# Design review: a nanobody against a bacterial DUF3768 domain-containing protein

Target sequence: MNTEEITKIAALNDEYRRGTRFTVTRGVQEVIDFLGLIQAVRDYANFNEDNDPYGEHAFGKLDWYEETIYWKIDYYDQMLETWHSPLSPDCHRVLTIMLAEEY

Starting nanobody, numbered sequentially rather than by an antibody scheme: QVQLVESGGGSVQPGESLRLSCQASGRTDLIILMAWYRQAPGKQRELVARITISGIIDYGDSAWGRFTISRDNTRNTVYLQMTSLNVEDTAVYYCNGKTPSLGRRNKQESYWGRGTQVTVSS

All structures and effects on binding described here were computed, not measured.

## 1. Leu102

Changing the binder's leucine 102 to glycine greatly reduced predicted binding relative to the baseline, then the starting design. This CDR3 leucine had rested against the target's Thr25, Met98 and Glu102, and without it no reliable pose emerged. Lost packing or a more flexible loop could have been responsible.

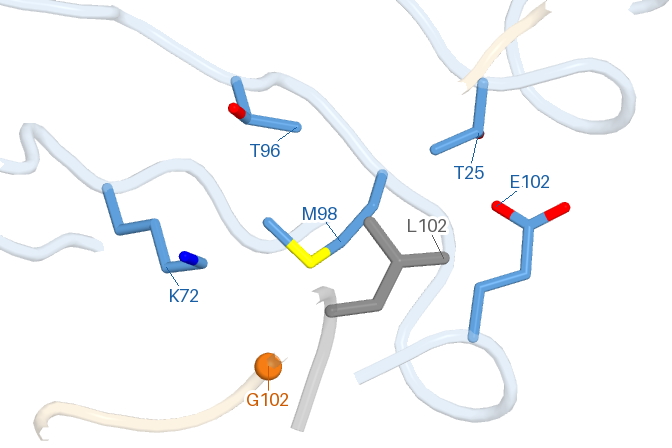
Leucine 102 to glycine, with the old side chain gray, the new residue orange, and target residues including Thr25, Met98 and Glu102 blue. Throughout, dashed lines are the polar contacts of just the one model drawn; the discussion ignores those that don't recur across predictions.

## 2. Arg105 and Gln108

With arginine 105 to isoleucine and glutamine 108 to tryptophan, estimated affinity fell far below the baseline's. In CDR3, Arg105 had formed a salt bridge with target Asp74, while Gln108 had hydrogen-bonded to the target backbone at Leu80 and Glu81. The more hydrophobic variant could not be placed confidently, and neither change could be blamed alone.

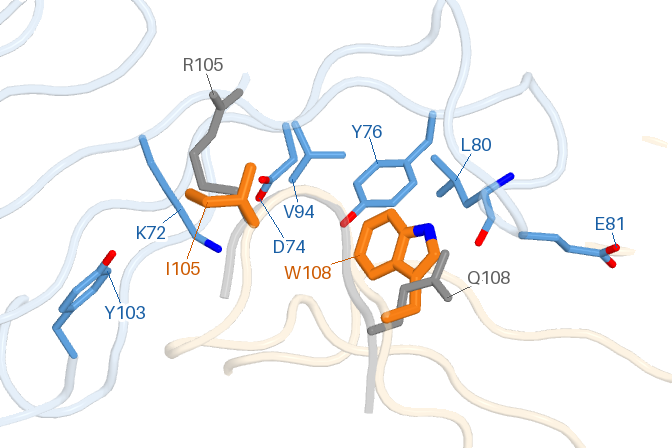
Arginine 105 to isoleucine and glutamine 108 to tryptophan, with target Asp74, Tyr76, Leu80 and Glu81.

## 3. Arg105

Arginine 105 to glutamine amounted to a large downgrade in predicted binding. The arginine had hydrogen-bonded to the backbone of target Ile73 besides pairing with Asp74. Glutamine, polar but shorter and uncharged, gave no dependable pose, suggesting that charge or reach mattered here.

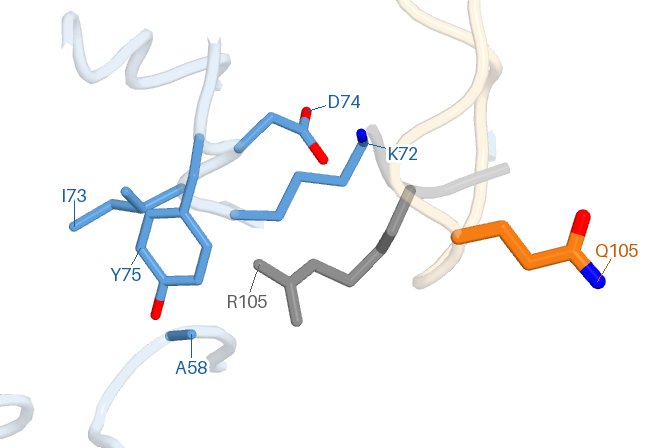
Arginine 105 to glutamine, with target Ile73 and Asp74.

## 4. Gly26 and Leu102

Glycine 26 to serine with leucine 102 to phenylalanine sharply weakened modelled binding. Gly26, in CDR1, had made a backbone hydrogen bond to target Arg26. An aromatic ring may have fitted poorly in the leucine's place beside target Met98, but paired changes and an uncertain pose left the cause open.

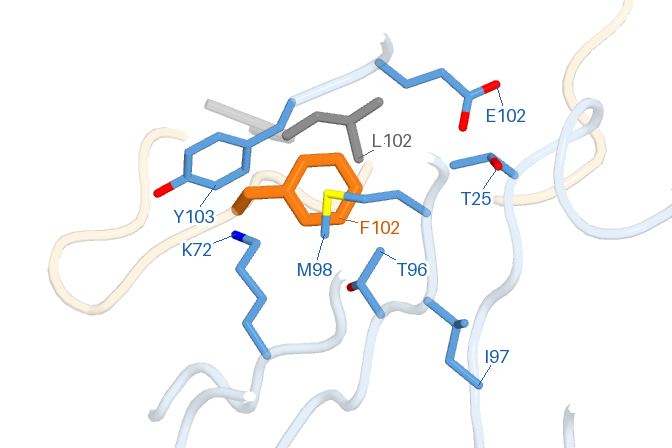
Leucine 102 to phenylalanine, overlaid on the baseline pose, with target Thr25, Met98 and Glu102.

## 5. Ser101 and Asn106

Affinity was estimated to be lower than the baseline's after changing serine 101 to glycine and asparagine 106 to histidine. Ser101 had made a backbone hydrogen bond to target Lys72. Asn106 had bonded to the same target strand at Asp74 and Tyr75, and lain against Trp83. The variant had no trustworthy pose; a looser loop or the bulkier histidine may have disturbed this pairing.

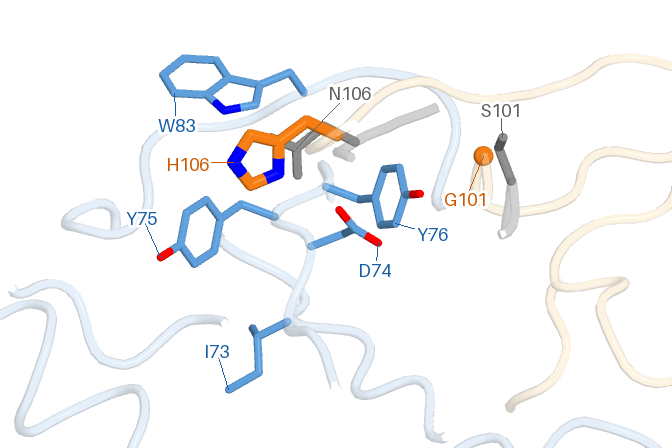
Serine 101 to glycine and asparagine 106 to histidine, with target Asp74, Tyr75 and Trp83.

## 6. Leu102

Leucine 102 to proline was roughly neutral for predicted binding and was not kept. Proline leaned on target Tyr103 in place of the leucine's partners. Elsewhere, packing shifted: binder Ile32, for example, traded target Val94 for Tyr76, and binder Leu33 gained Glu81. A compact, rigid nonpolar residue apparently could serve where glycine had not.

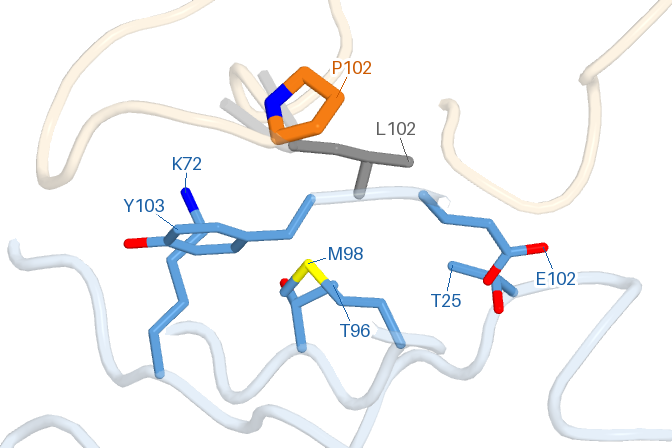
Leucine 102 to proline, with target Met98, Glu102 and Tyr103.

## 7. Leu33 and Arg50

Together, leucine 33 to phenylalanine and arginine 50 to phenylalanine cut predicted binding severely. Leu33 had only grazed the target, whereas Arg50, in CDR2, had lain against target Met79 and formed a salt bridge with Glu81. No convincing pose remained, perhaps because of the lost charge pair or the added aromatic bulk.

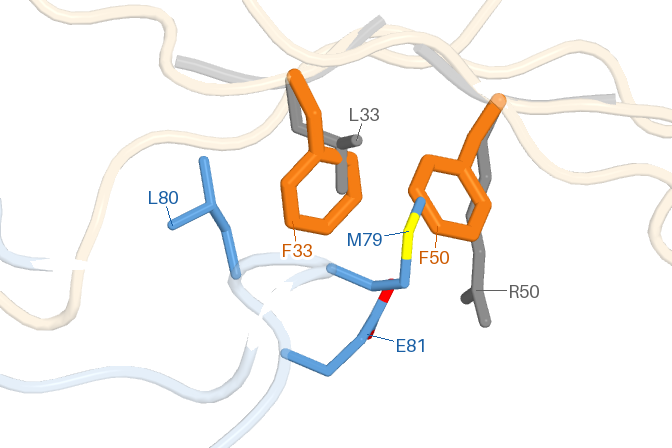
Leucine 33 and arginine 50 to phenylalanine, overlaid on the baseline pose, with target Met79, Leu80 and Glu81.

## 8. Thr28

The threonine 28 to valine variant had higher estimated affinity and became the baseline. Neither residue at this CDR1 position touched the target consistently, and packing was lost between binder Ile32 and target Val94, and between binder Asn106 and target Asp74. The contacts did not explain the gain.

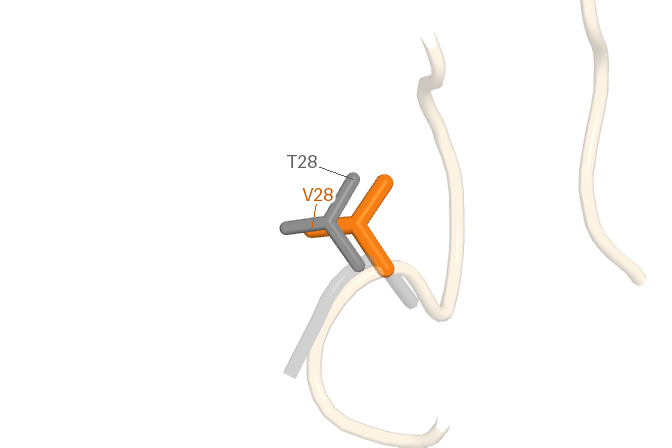
Threonine 28 to valine, with no target residue near enough to draw.

## 9. Ser54 and Gln108

Serine 54 to tyrosine with glutamine 108 to threonine was a predicted upgrade, and both were carried forward. Ser54 had by then only brushed the target, but tyrosine reached from CDR2 to hydrogen-bond with target Tyr16 and pack against Arg21 and Leu80. Thr108 stayed against target Tyr76 while giving up the glutamine's contacts with Leu80 and Glu81.

Binder Gly26 also lost its bond to target Arg26, and binder Ile56 its contact with Met79. The tyrosine's ring and hydroxyl plausibly outweighed these losses, although that change was never tested alone.

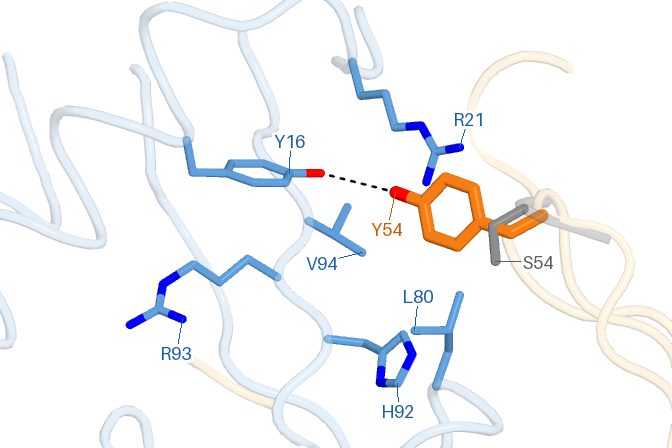
Serine 54 to tyrosine, with target Tyr16, Arg21 and Leu80.

## 10. Arg50 and Asn106

Arginine 50 to tyrosine with asparagine 106 to isoleucine reduced computed binding relative to the baseline. The nanobody adopted a different pose, with Tyr50 engaging target Arg21, Leu80 and His92 rather than Met79 and Glu81. Ile106 still met target Trp83 but lacked the hydrogen bonds to Asp74 and Tyr75. The new contacts seemingly did not repay the lost salt bridge and strand bonds.

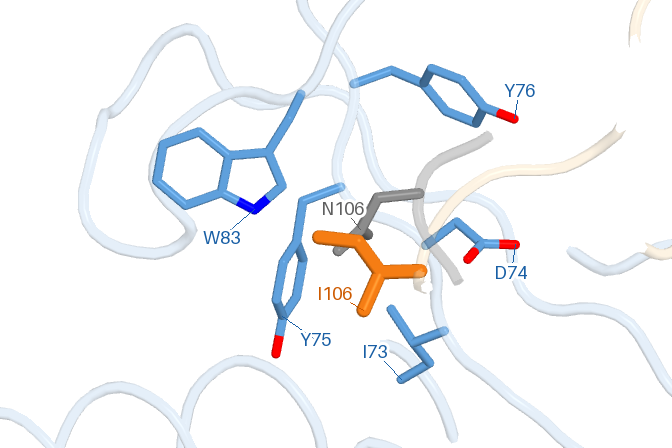
Asparagine 106 to isoleucine, with target Asp74, Tyr75 and Trp83.

## 11. Thr52 and Arg105

For threonine 52 to valine with arginine 105 to asparagine, estimated affinity was far lower than the baseline's. Val52, in CDR2, kept target Leu80 but lost Met79. Asn105 made a backbone hydrogen bond to target Lys72 instead of engaging Ile73 and Asp74, and CDR1 contacts rearranged. As in step 3, removing the positive charge beside Asp74 was a likely cost, though valine may have contributed.

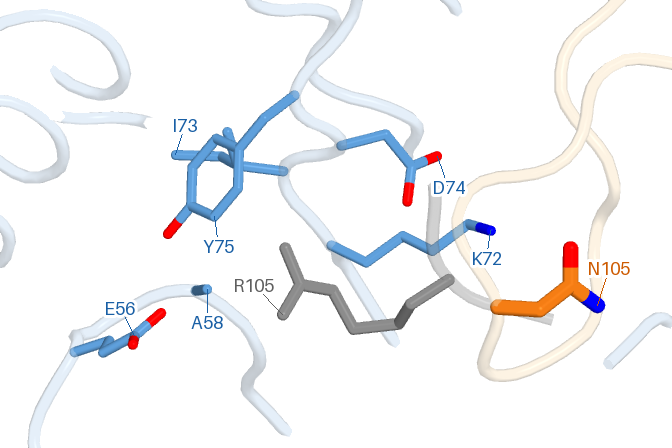
Arginine 105 to asparagine, with target Lys72, Ile73 and Asp74.

## 12. Gly103 and Arg104

Glycine 103 to tyrosine with arginine 104 to serine was a downgrade in modelled binding. The binder's new tyrosine found no lasting partner, and Ser104 only skimmed target Lys72, where arginine had made a backbone hydrogen bond. Since a backbone bond was lost, the pair may have altered the shape of CDR3.

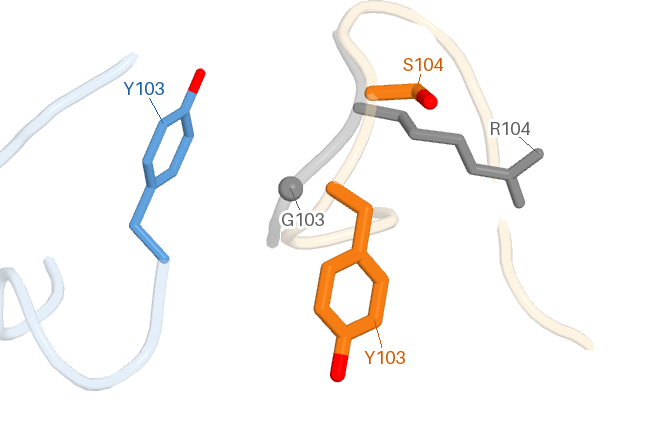
Binder glycine 103 to tyrosine and arginine 104 to serine, with the target's own Tyr103.

## 13. Ser101 and Asn106

Serine 101 to aspartate with asparagine 106 to glutamate greatly reduced predicted binding. The original residues had hydrogen-bonded to target Lys72, Asp74 and Tyr75, and the variant settled into no reliable pose. Added negative charge near Asp74 may have been repelled, though step 5 had suffered at these positions without adding acids.

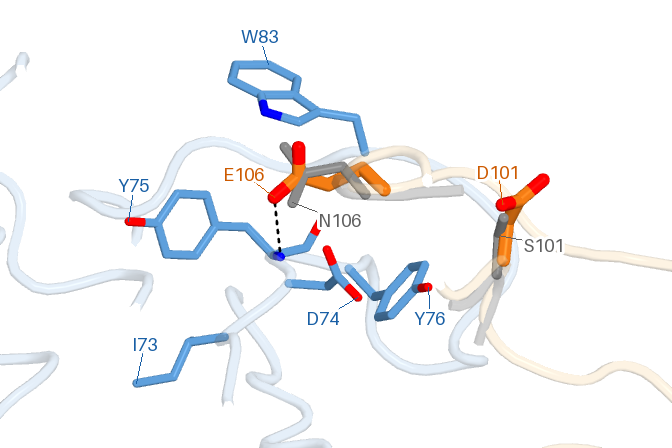
Serine 101 to aspartate and asparagine 106 to glutamate, with target Asp74, Tyr75 and Trp83.

## 14. Leu30 and Ile56

With leucine 30 to isoleucine and isoleucine 56 to glycine, estimated affinity exceeded the baseline's, and both changes were kept. Ile30 lay against target Thr25 as leucine had, while Gly56 gave up packing against target Gln78 and scarcely reached Met79. Binder Asp29 gained a salt bridge with target Arg26, which may have helped but could not be traced to either change.

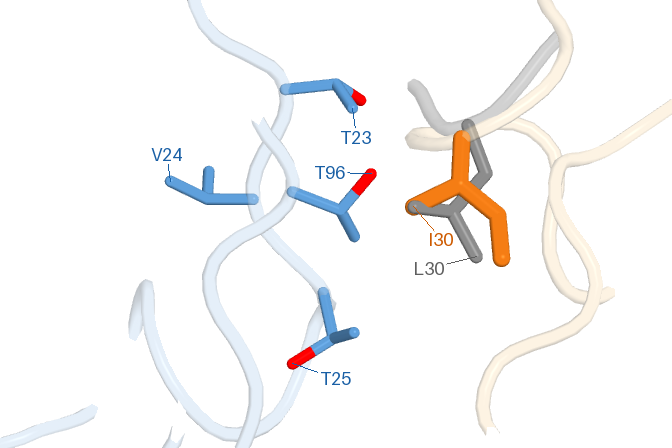
Leucine 30 to isoleucine, with target Thr23, Val24 and Thr25.

## 15. Leu102

Leucine 102 to tyrosine was a large predicted downgrade. Tyrosine retained target Met98 and Glu102 and added Tyr103, while binder Ile30 gained target Thr23, so the contacts did not account for the drop. Taken with step 4, the result suggested that this site accommodated aromatic rings poorly.

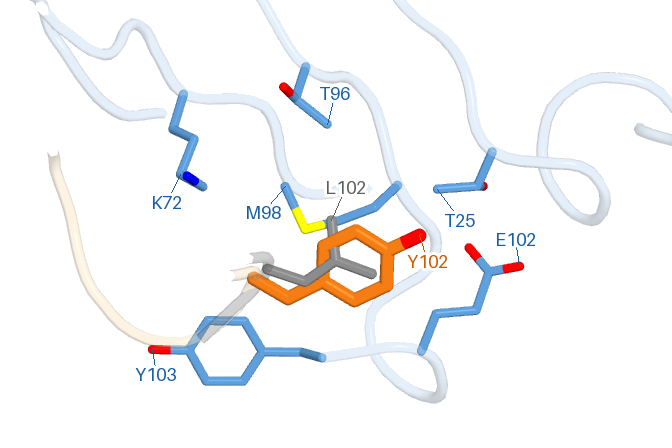
Leucine 102 to tyrosine, with target Met98, Glu102 and Tyr103.

## 16. Lys98

Lysine 98 to arginine did essentially nothing to predicted binding, so the baseline stood. This CDR3 lysine was by then only in marginal contact with target Glu81, whereas arginine packed against it and formed a salt bridge. Binder Arg50 already paired with that glutamate, possibly leaving little to gain.

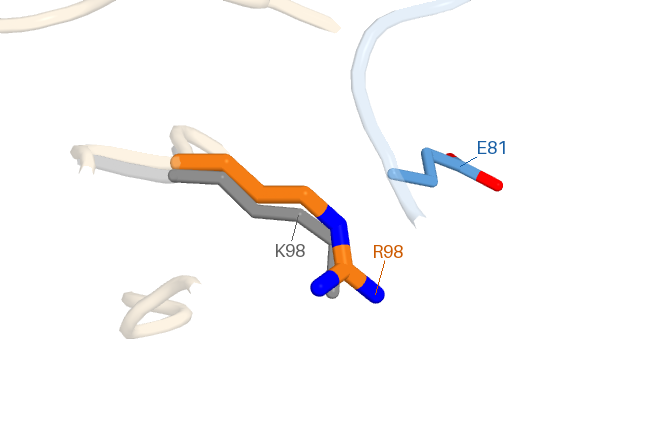
Lysine 98 to arginine, with target Glu81.

## 17. Leu33

The leucine 33 to methionine variant's estimated affinity was close to the baseline's, and it was not adopted. Both side chains rested against target Glu81, consistent with nonpolar residues of similar size doing the same job at this CDR1 position.

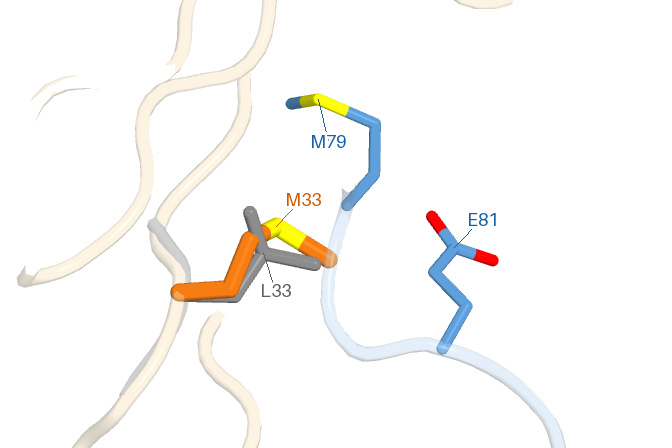
Leucine 33 to methionine, with target Met79 and Glu81.

## The resulting design and what the target favors

The best design came from step 14, with a confidently modelled interface and far better predicted binding than the start. It carried threonine 28 to valine, leucine 30 to isoleucine, serine 54 to tyrosine, isoleucine 56 to glycine and glutamine 108 to threonine.

Final sequence: QVQLVESGGGSVQPGESLRLSCQASGRVDIIILMAWYRQAPGKQRELVARITIYGGIDYGDSAWGRFTISRDNTRNTVYLQMTSLNVEDTAVYYCNGKTPSLGRRNKTESYWGRGTQVTVSS

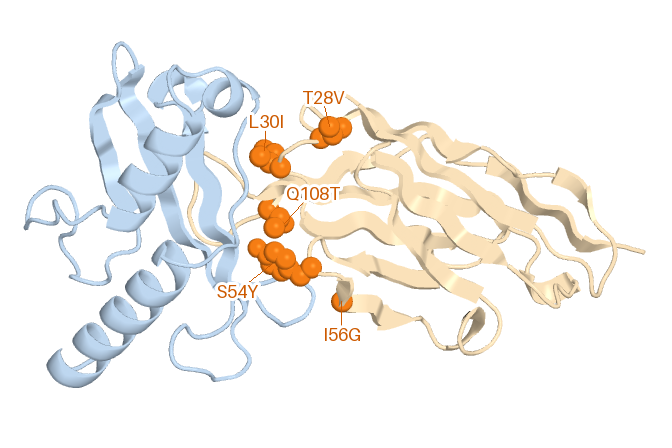
The whole final complex, with the target pale blue, the binder pale orange and side chains that differ from the start as orange spheres.

The predictions favored a CDR3 hydrogen-bonded along the target strand from Lys72 to Tyr76, largely through the backbone of binder residues 101, 104, 106 and 107. Within that loop, they favored a long, positive arginine at 105 facing target Asp74, and a modestly sized nonpolar residue, leucine or proline, at 102. A small polar asparagine at 106 also appeared to suit the strand, though it was only replaced in paired changes.

Outside CDR3, the favored binder covered target Met79, Leu80 and Glu81 with nonpolar Ile32 and Leu33, small Thr52 and positive Arg50. Its Tyr54 reached target Tyr16 and Arg21, and its acidic Asp29 paired with target Arg26. Support for positions 50, 52 and 54 likewise came from paired changes, while valine at 28 helped alone without any steady contact.

The predictions argued against neutral replacements for Arg105, glycine or aromatics at 102, and the tested combinations that put aromatics at 50 or disturbed 101, 103, 104 or 106. Extra contacts, as with tyrosine at 102 or arginine at 98, did not by themselves improve predicted binding.